Our surface is a stretch of helix and two neighbouring loop regions on a RusA family crossover junction endodeoxyribonuclease from Megasphaera. Leucines and a tyrosine form a hydrophobic patch, lysines and an arginine line its edges, and a 64-residue minibinder covers it.

The target: MDKYNHEHYSDPTPRGALGKVMKDQAELEAIGNVVQVIVDGEPVAQGRPRFARRGAFVSVRDPEKSKAYKQLIYTKVLGLLTSGKAKQFPKGHPLFAHIISYRHIPKDLKKKDREAAESERLLPVTKPDTDNYIKIALDALNKLLFRDDSAVTTVFAEKRYSRTPRMEITVCSRYNGDCIKDLLSEAVEER

The starting binder: SEEEEARIEALLQELIREFPESVGLDPDEVPGSDEETEAFFEFVIEEFAKRGIPIGNLKADWDQ

This is the structural model for those sequences.
């Protein structure tokens, strides 16, 4: 054993053949890594930052509602990481993010429209905008689940209605074709 | 268990409040530099160790 397989002929540094094997294994683990987060409650989109004067300086602040929601997402993901149910993605690995915002069904909808919303045939076409849901989700995950959200090369985001308002976030490797295919197929399948 | 998860989540919220600048939930409380973020994660790891709570997959250093 000591002269075959992964026990090297001498004590090579991690940069040699052993280092390449460890790097290749880390890439394979990243490709298979899938993180899913469900945040219960009405989804909050990124609001416009506020400006506050502090003496000679101008500070920029998120609206309180956006800040609270980012912290909720952050806490959920940090909990998954500390419990071992999720793993961080390595620096520089291309990522795919799927973000579904399930909004409450308005009470003033007529019966026909309410039934359509409950079956996800009627979709929200009102504020908040989808890009602001994307922003709040990625901002909350930045430097937590991945080092830099610049690694997110592909985003698939949806707005829907549900009796169970929530945000669902799935992050996986951009190279995890099976995961991406399943997510996209679910979104485009006819009912 | 759900009770253990709720207790861990409450602990994490408390730790976040002690390190608000590191979490970066406001632009002026911008996610710290990589060093500040790593310091927060080391803080979490240390606090878990003090309480005898296993740390799962959280890593402070991305290059490892």

Every structure and outcome here is computed, and none is measured. Residues numbered above 64 belong to the target, and lower numbers are the binder's unless I say otherwise. Each mutant is built on the incumbent, our best design so far, and compared with it.

## Mutant 1

We begin with methionine in place of Ile55 and arginine in place of Leu58. Predicted affinity decreases sharply. In the binder's tail loop, Ile55 rests on Thr82, and Leu58 nestles against Leu78, Leu81 and Thr82. Burying a charge there is probably costly, though the mutant has no reliable placement to inspect.

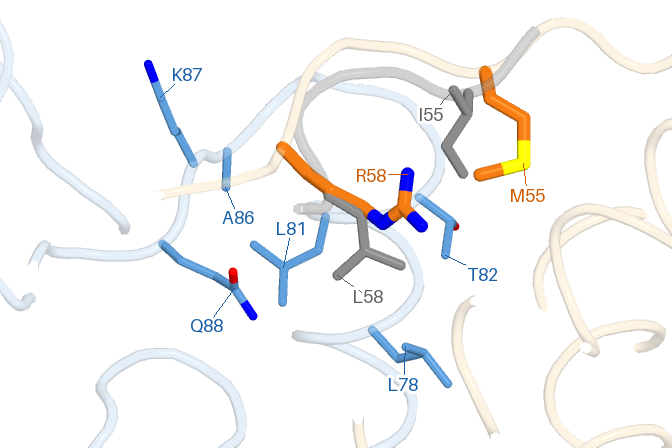
Arginine in place of Leu58 and methionine in place of Ile55, with old side chains gray, new ones orange, and target residues, including Leu78, Leu81 and Thr82, blue. Dashes in these pictures mark polar contacts in a single prediction; some don't hold up in repeat predictions, and the text doesn't count them.

## Mutant 2

With tryptophan in place of Glu5, Glu29 and Asn57, and valine in place of Phe40, the mutant scores far below the incumbent. Glu5 ordinarily pairs with Lys85, Phe40 covers Tyr74 and Leu78, and Asn57 hydrogen-bonds to the target's backbone. No convincing complex emerges, and disturbing any of these could be responsible.

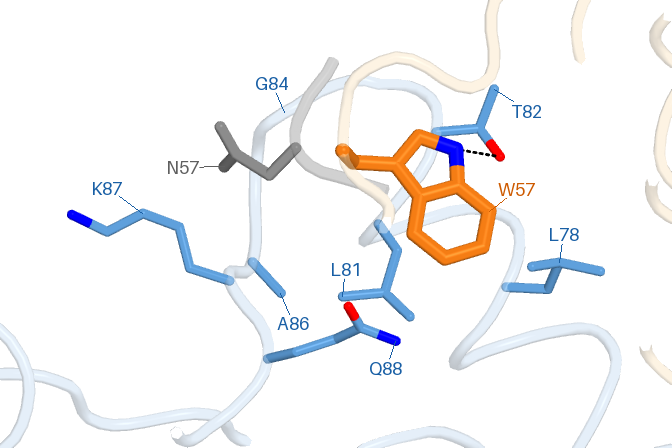
Tryptophan in place of Asn57, beside target Leu81, Gly84, Ala86 and Lys87.

## Mutant 3

Next come asparagine in place of Asp28 and glutamine in place of both Glu38 and Asn57. Predicted affinity increases, and all three carry forward. Position 28 leaves target Val60, position 38 loses its salt bridge to Arg147, and position 57 gives up its hydrogen bonds. Elsewhere, Ile16 reaches Gln71, while Trp62 and Asp63 engage Lys91. Those gains may compensate, but the contacts don't clearly explain the improvement.

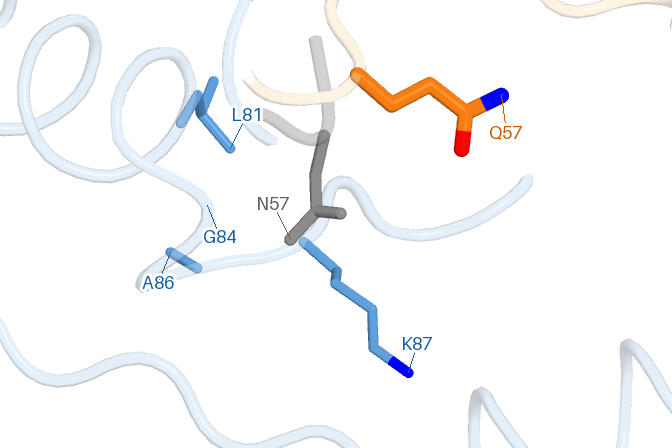
Glutamine in place of Asn57, beside target Leu81, Gly84, Ala86 and Lys87.

## Mutant 4

Now take tryptophan in place of Ser33 and Asp63, tyrosine in place of Ile55, and glutamate in place of Trp62. This scores far below the incumbent, with no dependable pose. Trp62 lies across Gln88, Leu144, Phe146 and their neighbours, a surface that a small, charged side chain would probably cover poorly. Asp63's charge pairing with Lys91 is also removed.

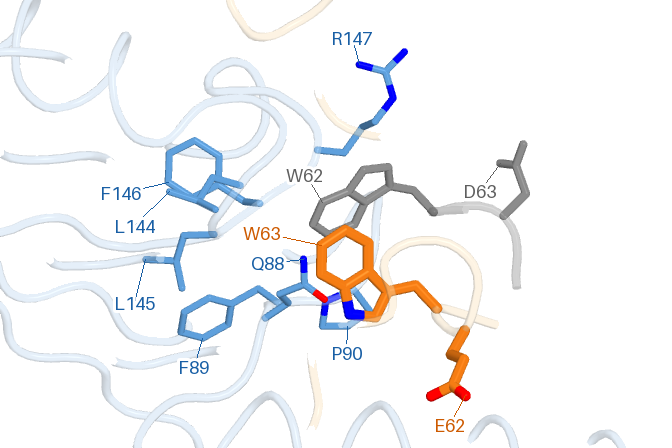
Tryptophan in place of Asp63 and glutamate in place of Trp62, overlaid on the earlier pose near target Gln88 and Phe146.

## Mutant 5

Here we have arginine in place of Leu12, valine in place of Asn28, threonine in place of Gly32, and proline in place of Leu58. Predicted affinity decreases steeply, and the placement becomes uncertain. Both leucines contact Leu78, one from the first helix and one from the tail, so the patch plausibly loses cover from two sides.

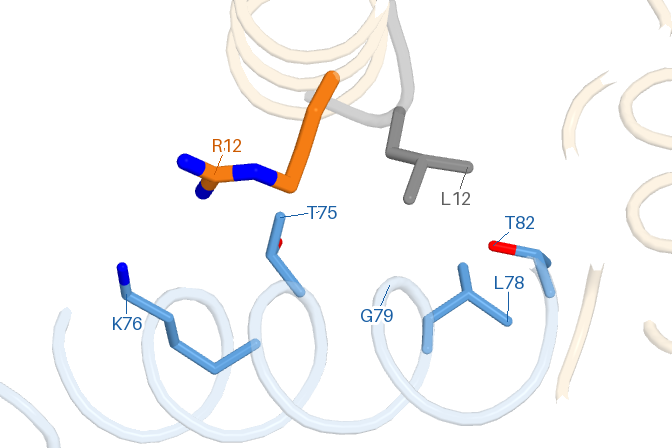
Arginine in place of Leu12, overlaid on the earlier pose near target Thr75 and Leu78.

## Mutant 6

Glutamine in place of Glu9, with serine in place of Leu58, scores far below the incumbent. Neutral glutamine cannot keep the first helix's salt bridge to Lys76, and serine offers Leu78 and Leu81 little hydrophobic surface. Either could matter, and no trustworthy structure helps us choose.

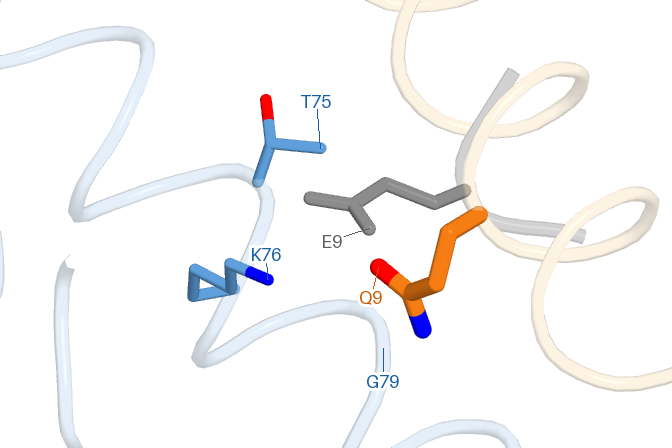
Glutamine in place of Glu9, overlaid on the earlier pose near target Lys76.

## Mutant 7

What about proline in place of Glu9, glutamate in place of Gln13, and tyrosine in place of Pro27 and Val44? Predicted affinity decreases greatly, leaving the pose unresolved. Glu9 and Gln13 meet Lys76 and Thr75, while the other two only graze the target. Proline removes a salt bridge and may also distort the first helix.

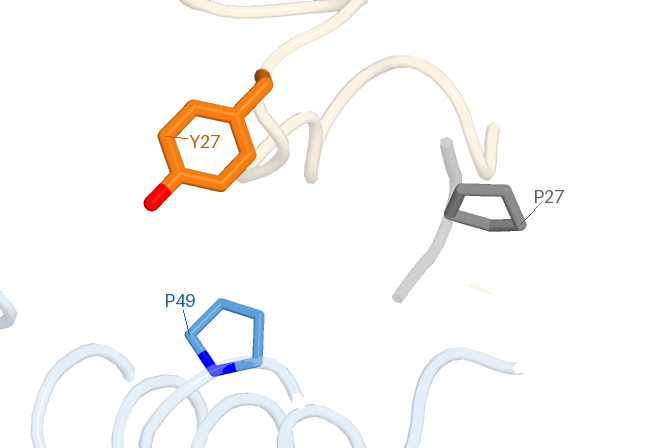
Tyrosine in place of Pro27, overlaid on the earlier pose near target Pro49.

## Mutant 8

On the second helix, we put glutamine in place of Thr37, glutamate in place of Phe41, and tyrosine in place of Phe48. The result scores far below the incumbent and cannot be placed reliably. Phe41 normally leans on Leu144, and Phe48 on Thr82. A carboxylate facing leucine is one likely difficulty.

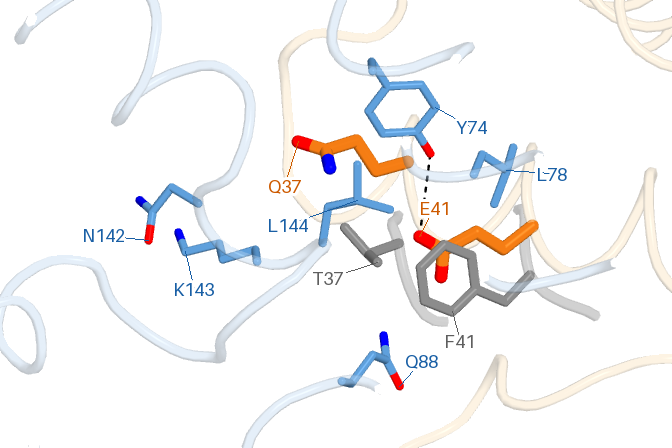
Glutamate in place of Phe41 and glutamine in place of Thr37, near target Lys143 and Leu144.

## Mutant 9

Consider alanine in place of Ser33, tyrosine in place of Phe40, and arginine in place of Lys59. There is a large decrease in predicted affinity, and no clear pose. Ser33 only brushes Lys143, and Lys59 bonds to Gln88 through its backbone. Suspicion therefore falls on position 40, where an added hydroxyl may not fit against Tyr74 and Leu78, though that remains unproven.

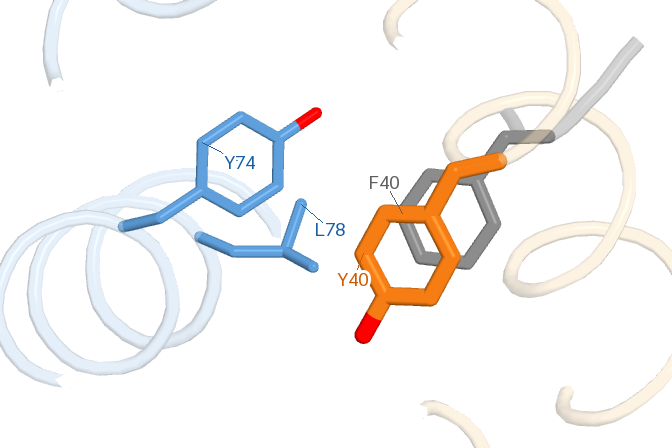
Tyrosine in place of Phe40, overlaid on the earlier pose near target Tyr74 and Leu78.

## Mutant 10

With alanine in place of Ile55 and phenylalanine in place of Trp62, the design scores below the incumbent. Phenylalanine keeps most of tryptophan's partners and adds Leu145, but alanine hardly reaches Thr82. Farther away, Ile16 slips off Gln71 and Thr75, and Glu29 off Lys67. This thinner packing may explain the decline.

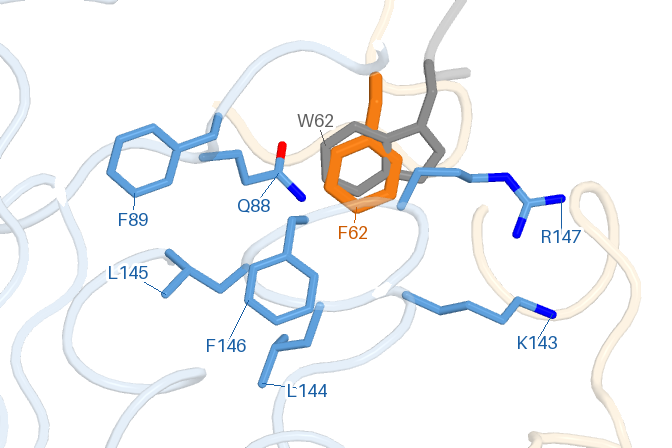
Phenylalanine in place of Trp62, beside target Gln88 and Lys143 through Arg147.

## Mutant 11

The first helix now gets aspartate in place of Glu5 and threonine in place of Ile16. This mutant scores above the incumbent and replaces it. Asp5 preserves the salt bridge to Lys85, while Thr16 touches Gln71 and Thr75 more lightly than isoleucine does. Val30, in the loop between the helices, gains contact with Lys70, so perhaps the smaller side chains let the binder settle differently.

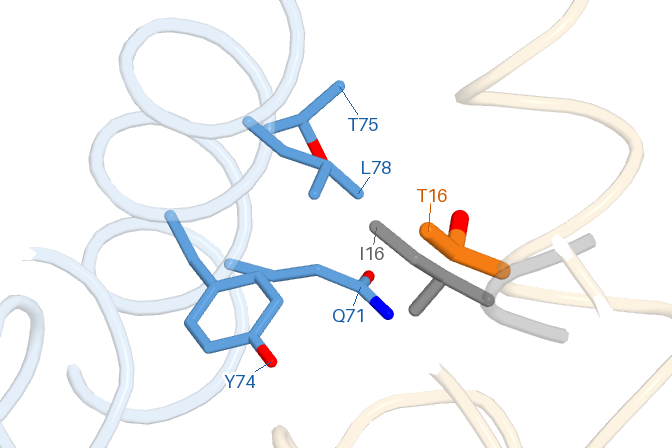
Threonine in place of Ile16, beside target Gln71, Thr75 and Leu78.

## Mutant 12

Given tryptophan in place of Ser1 and Asp5, and aspartate in place of Trp62, predicted affinity decreases drastically. No credible pose remains. Ser1 has no stable partner to lose, but the Lys85 salt bridge and the ring against Leu144 and Phe146 both go. As in mutant 4, an acid seems ill suited to position 62.

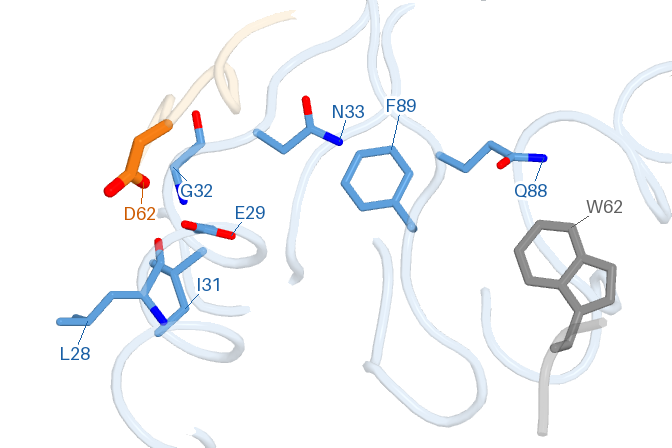
Aspartate in place of Trp62, overlaid on the earlier pose with the target's Leu28, Ile31, Gln88 and Phe89.

## Mutant 13

This one combines aspartate in place of Ser1, leucine in place of Glu9 and Ile55, and proline in place of Ser33. It scores far below the incumbent. The binder shifts: Pro33 meets Lys70, Thr37 meets Tyr74, and Glu36 takes over Lys67 from Asp26 and Glu29. Leu55 still reaches Thr82, but the Lys76 salt bridge and Pro27's hydrogen bond to Gln71 disappear, apparently a poor exchange.

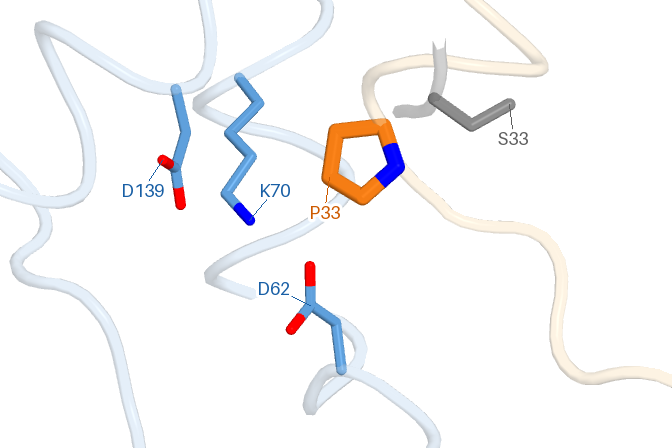
Proline in place of Ser33, with the old binder overlaid on the new pose near the target's Asp62, Lys70 and Asp139.

## Mutant 14

Take isoleucine in place of Val30, asparagine in place of Gln57, phenylalanine in place of Trp62, and valine in place of Asp63. Predicted affinity increases, making this the incumbent.

Ile30 keeps valine's contacts with Lys70, Gln71 and Tyr74. The restored Asn57 recovers hydrogen bonds to the backbone of Leu81 and Ala86. Phe62 trades Lys91 for Leu145, while Val63 gives up the Lys91 salt bridge to lie against Lys143 and Arg147, bonding to the latter through its backbone. Lysine and arginine have long hydrocarbon stems, which may suit valine. Asp34 also gains a salt bridge to Lys143. The credit belongs to the set, especially since Phe62 also appears in the lower-scoring mutant 10.

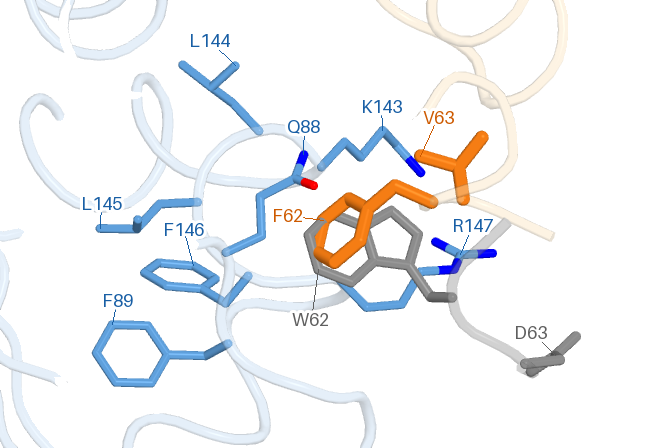
Phenylalanine in place of Trp62 and valine in place of Asp63, with the old binder overlaid on the new pose near target Lys143 through Arg147.

## Mutant 15

We turn to methionine in place of Phe40, serine in place of Phe48, glutamine in place of Ile55, and histidine in place of Leu58. The combination scores far below the incumbent, without a settled pose. The original residues together cover Tyr74, Leu78 and Thr82, and their mostly polar replacements probably break up that hydrophobic face.

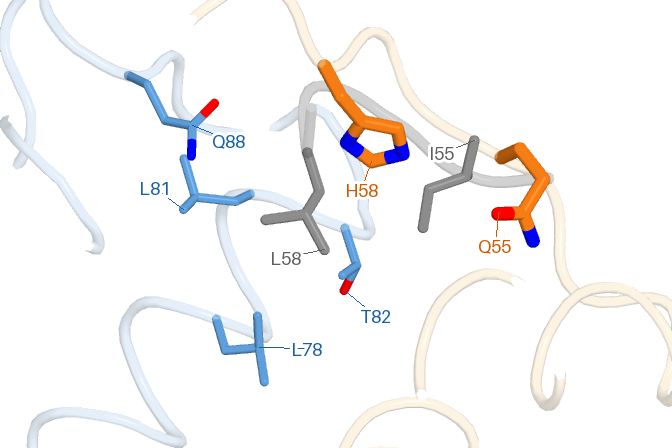
Histidine in place of Leu58 and glutamine in place of Ile55, overlaid on the earlier pose near target Leu78 and Thr82.

## Mutant 16

With methionine in place of Phe41 and Phe62, and alanine in place of Leu58, predicted affinity decreases sharply. Both rings normally contact Leu144, and Leu58 reaches Leu78 and Thr82. The new complex is too uncertain to read, but the replacements are all nonpolar, suggesting that size and shape matter too.

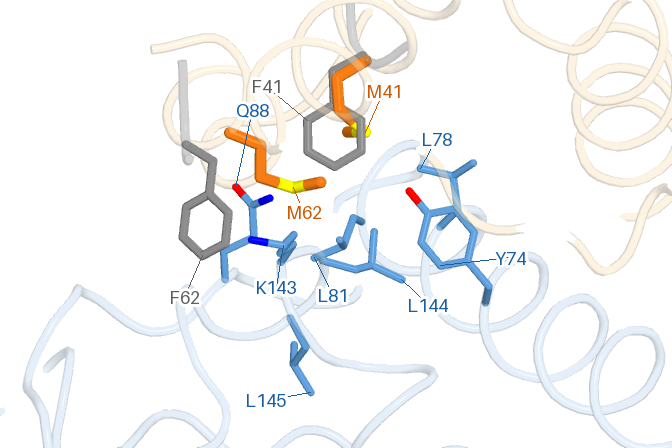
Methionine in place of Phe62 and Phe41, overlaid on the earlier pose near target Leu78, Gln88 and Leu144.

## Mutant 17

Asparagine in place of Leu12, together with glutamate in place of Gln38, scores below the incumbent. Asn12 stays against Leu78 and adds a hydrogen bond to Thr82, and Ile8 picks up Ser83. Position 38 has no lasting target contact either way. The new bond may not repay the cost of stripping water from an amide beside leucine.

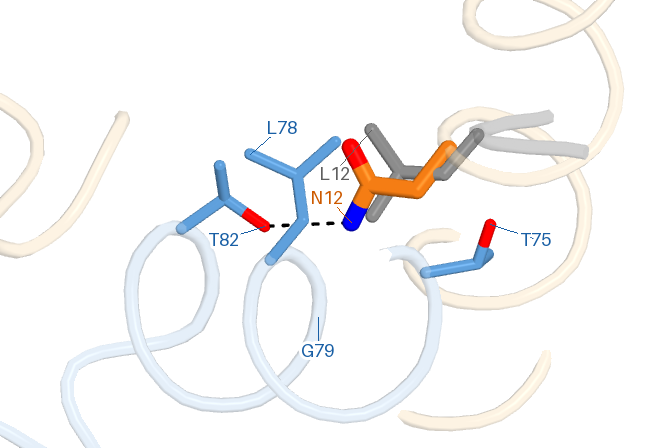
Asparagine in place of Leu12, beside target Leu78 and Thr82.

## What this target wants

The best design overall is mutant 14, which also inherits substitutions from mutants 3 and 11 and scores far above the start.

Its sequence: SEEEDARIEALLQELTREFPESVGLDPNEIPGSDEETQAFFEFVIEEFAKRGIPIGNLKADFVQ

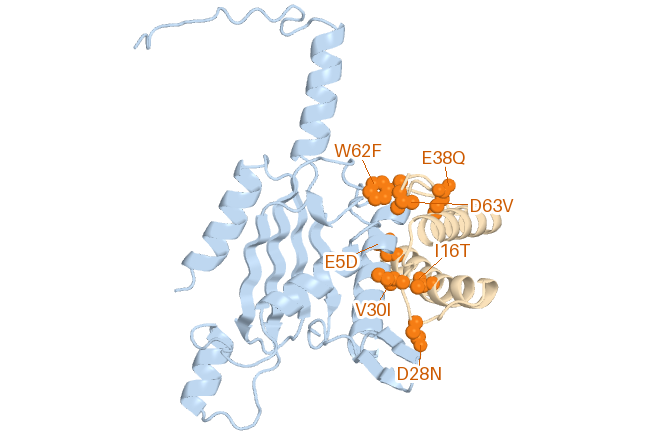
The whole final complex, with the target pale blue, the binder pale orange, and side chains that differ from the start as orange spheres.

Because substitutions always come in groups, the lessons for single positions are inferences. The predictions favor a well-fitted hydrophobic centre: leucines at binder positions 12 and 58 against Leu78, Phe40 over Tyr74 and Leu78, Phe41 on Leu144, and Phe48 and Ile55 on Thr82. They also favor an aromatic ring at position 62, where either tryptophan or phenylalanine covers the loop around Leu144.

Around that centre, the best model sets acids at positions 5, 9, 26 and 34 against Lys85, Lys76, Lys67 and the Lys143 and Arg147 pair, respectively. Branched hydrophobic residues fit at 30 and 63, and Gly56, Asn57 and Lys59 fasten the tail with hydrogen bonds.

The predictions disfavor designs that put charged or polar groups into the centre, shrink Leu58, remove the ring at 62, or give up the acid at 9. They leave more freedom at the rim, where positions 16, 28, 38, 57 and 63 all change in mutants whose predicted affinity increases.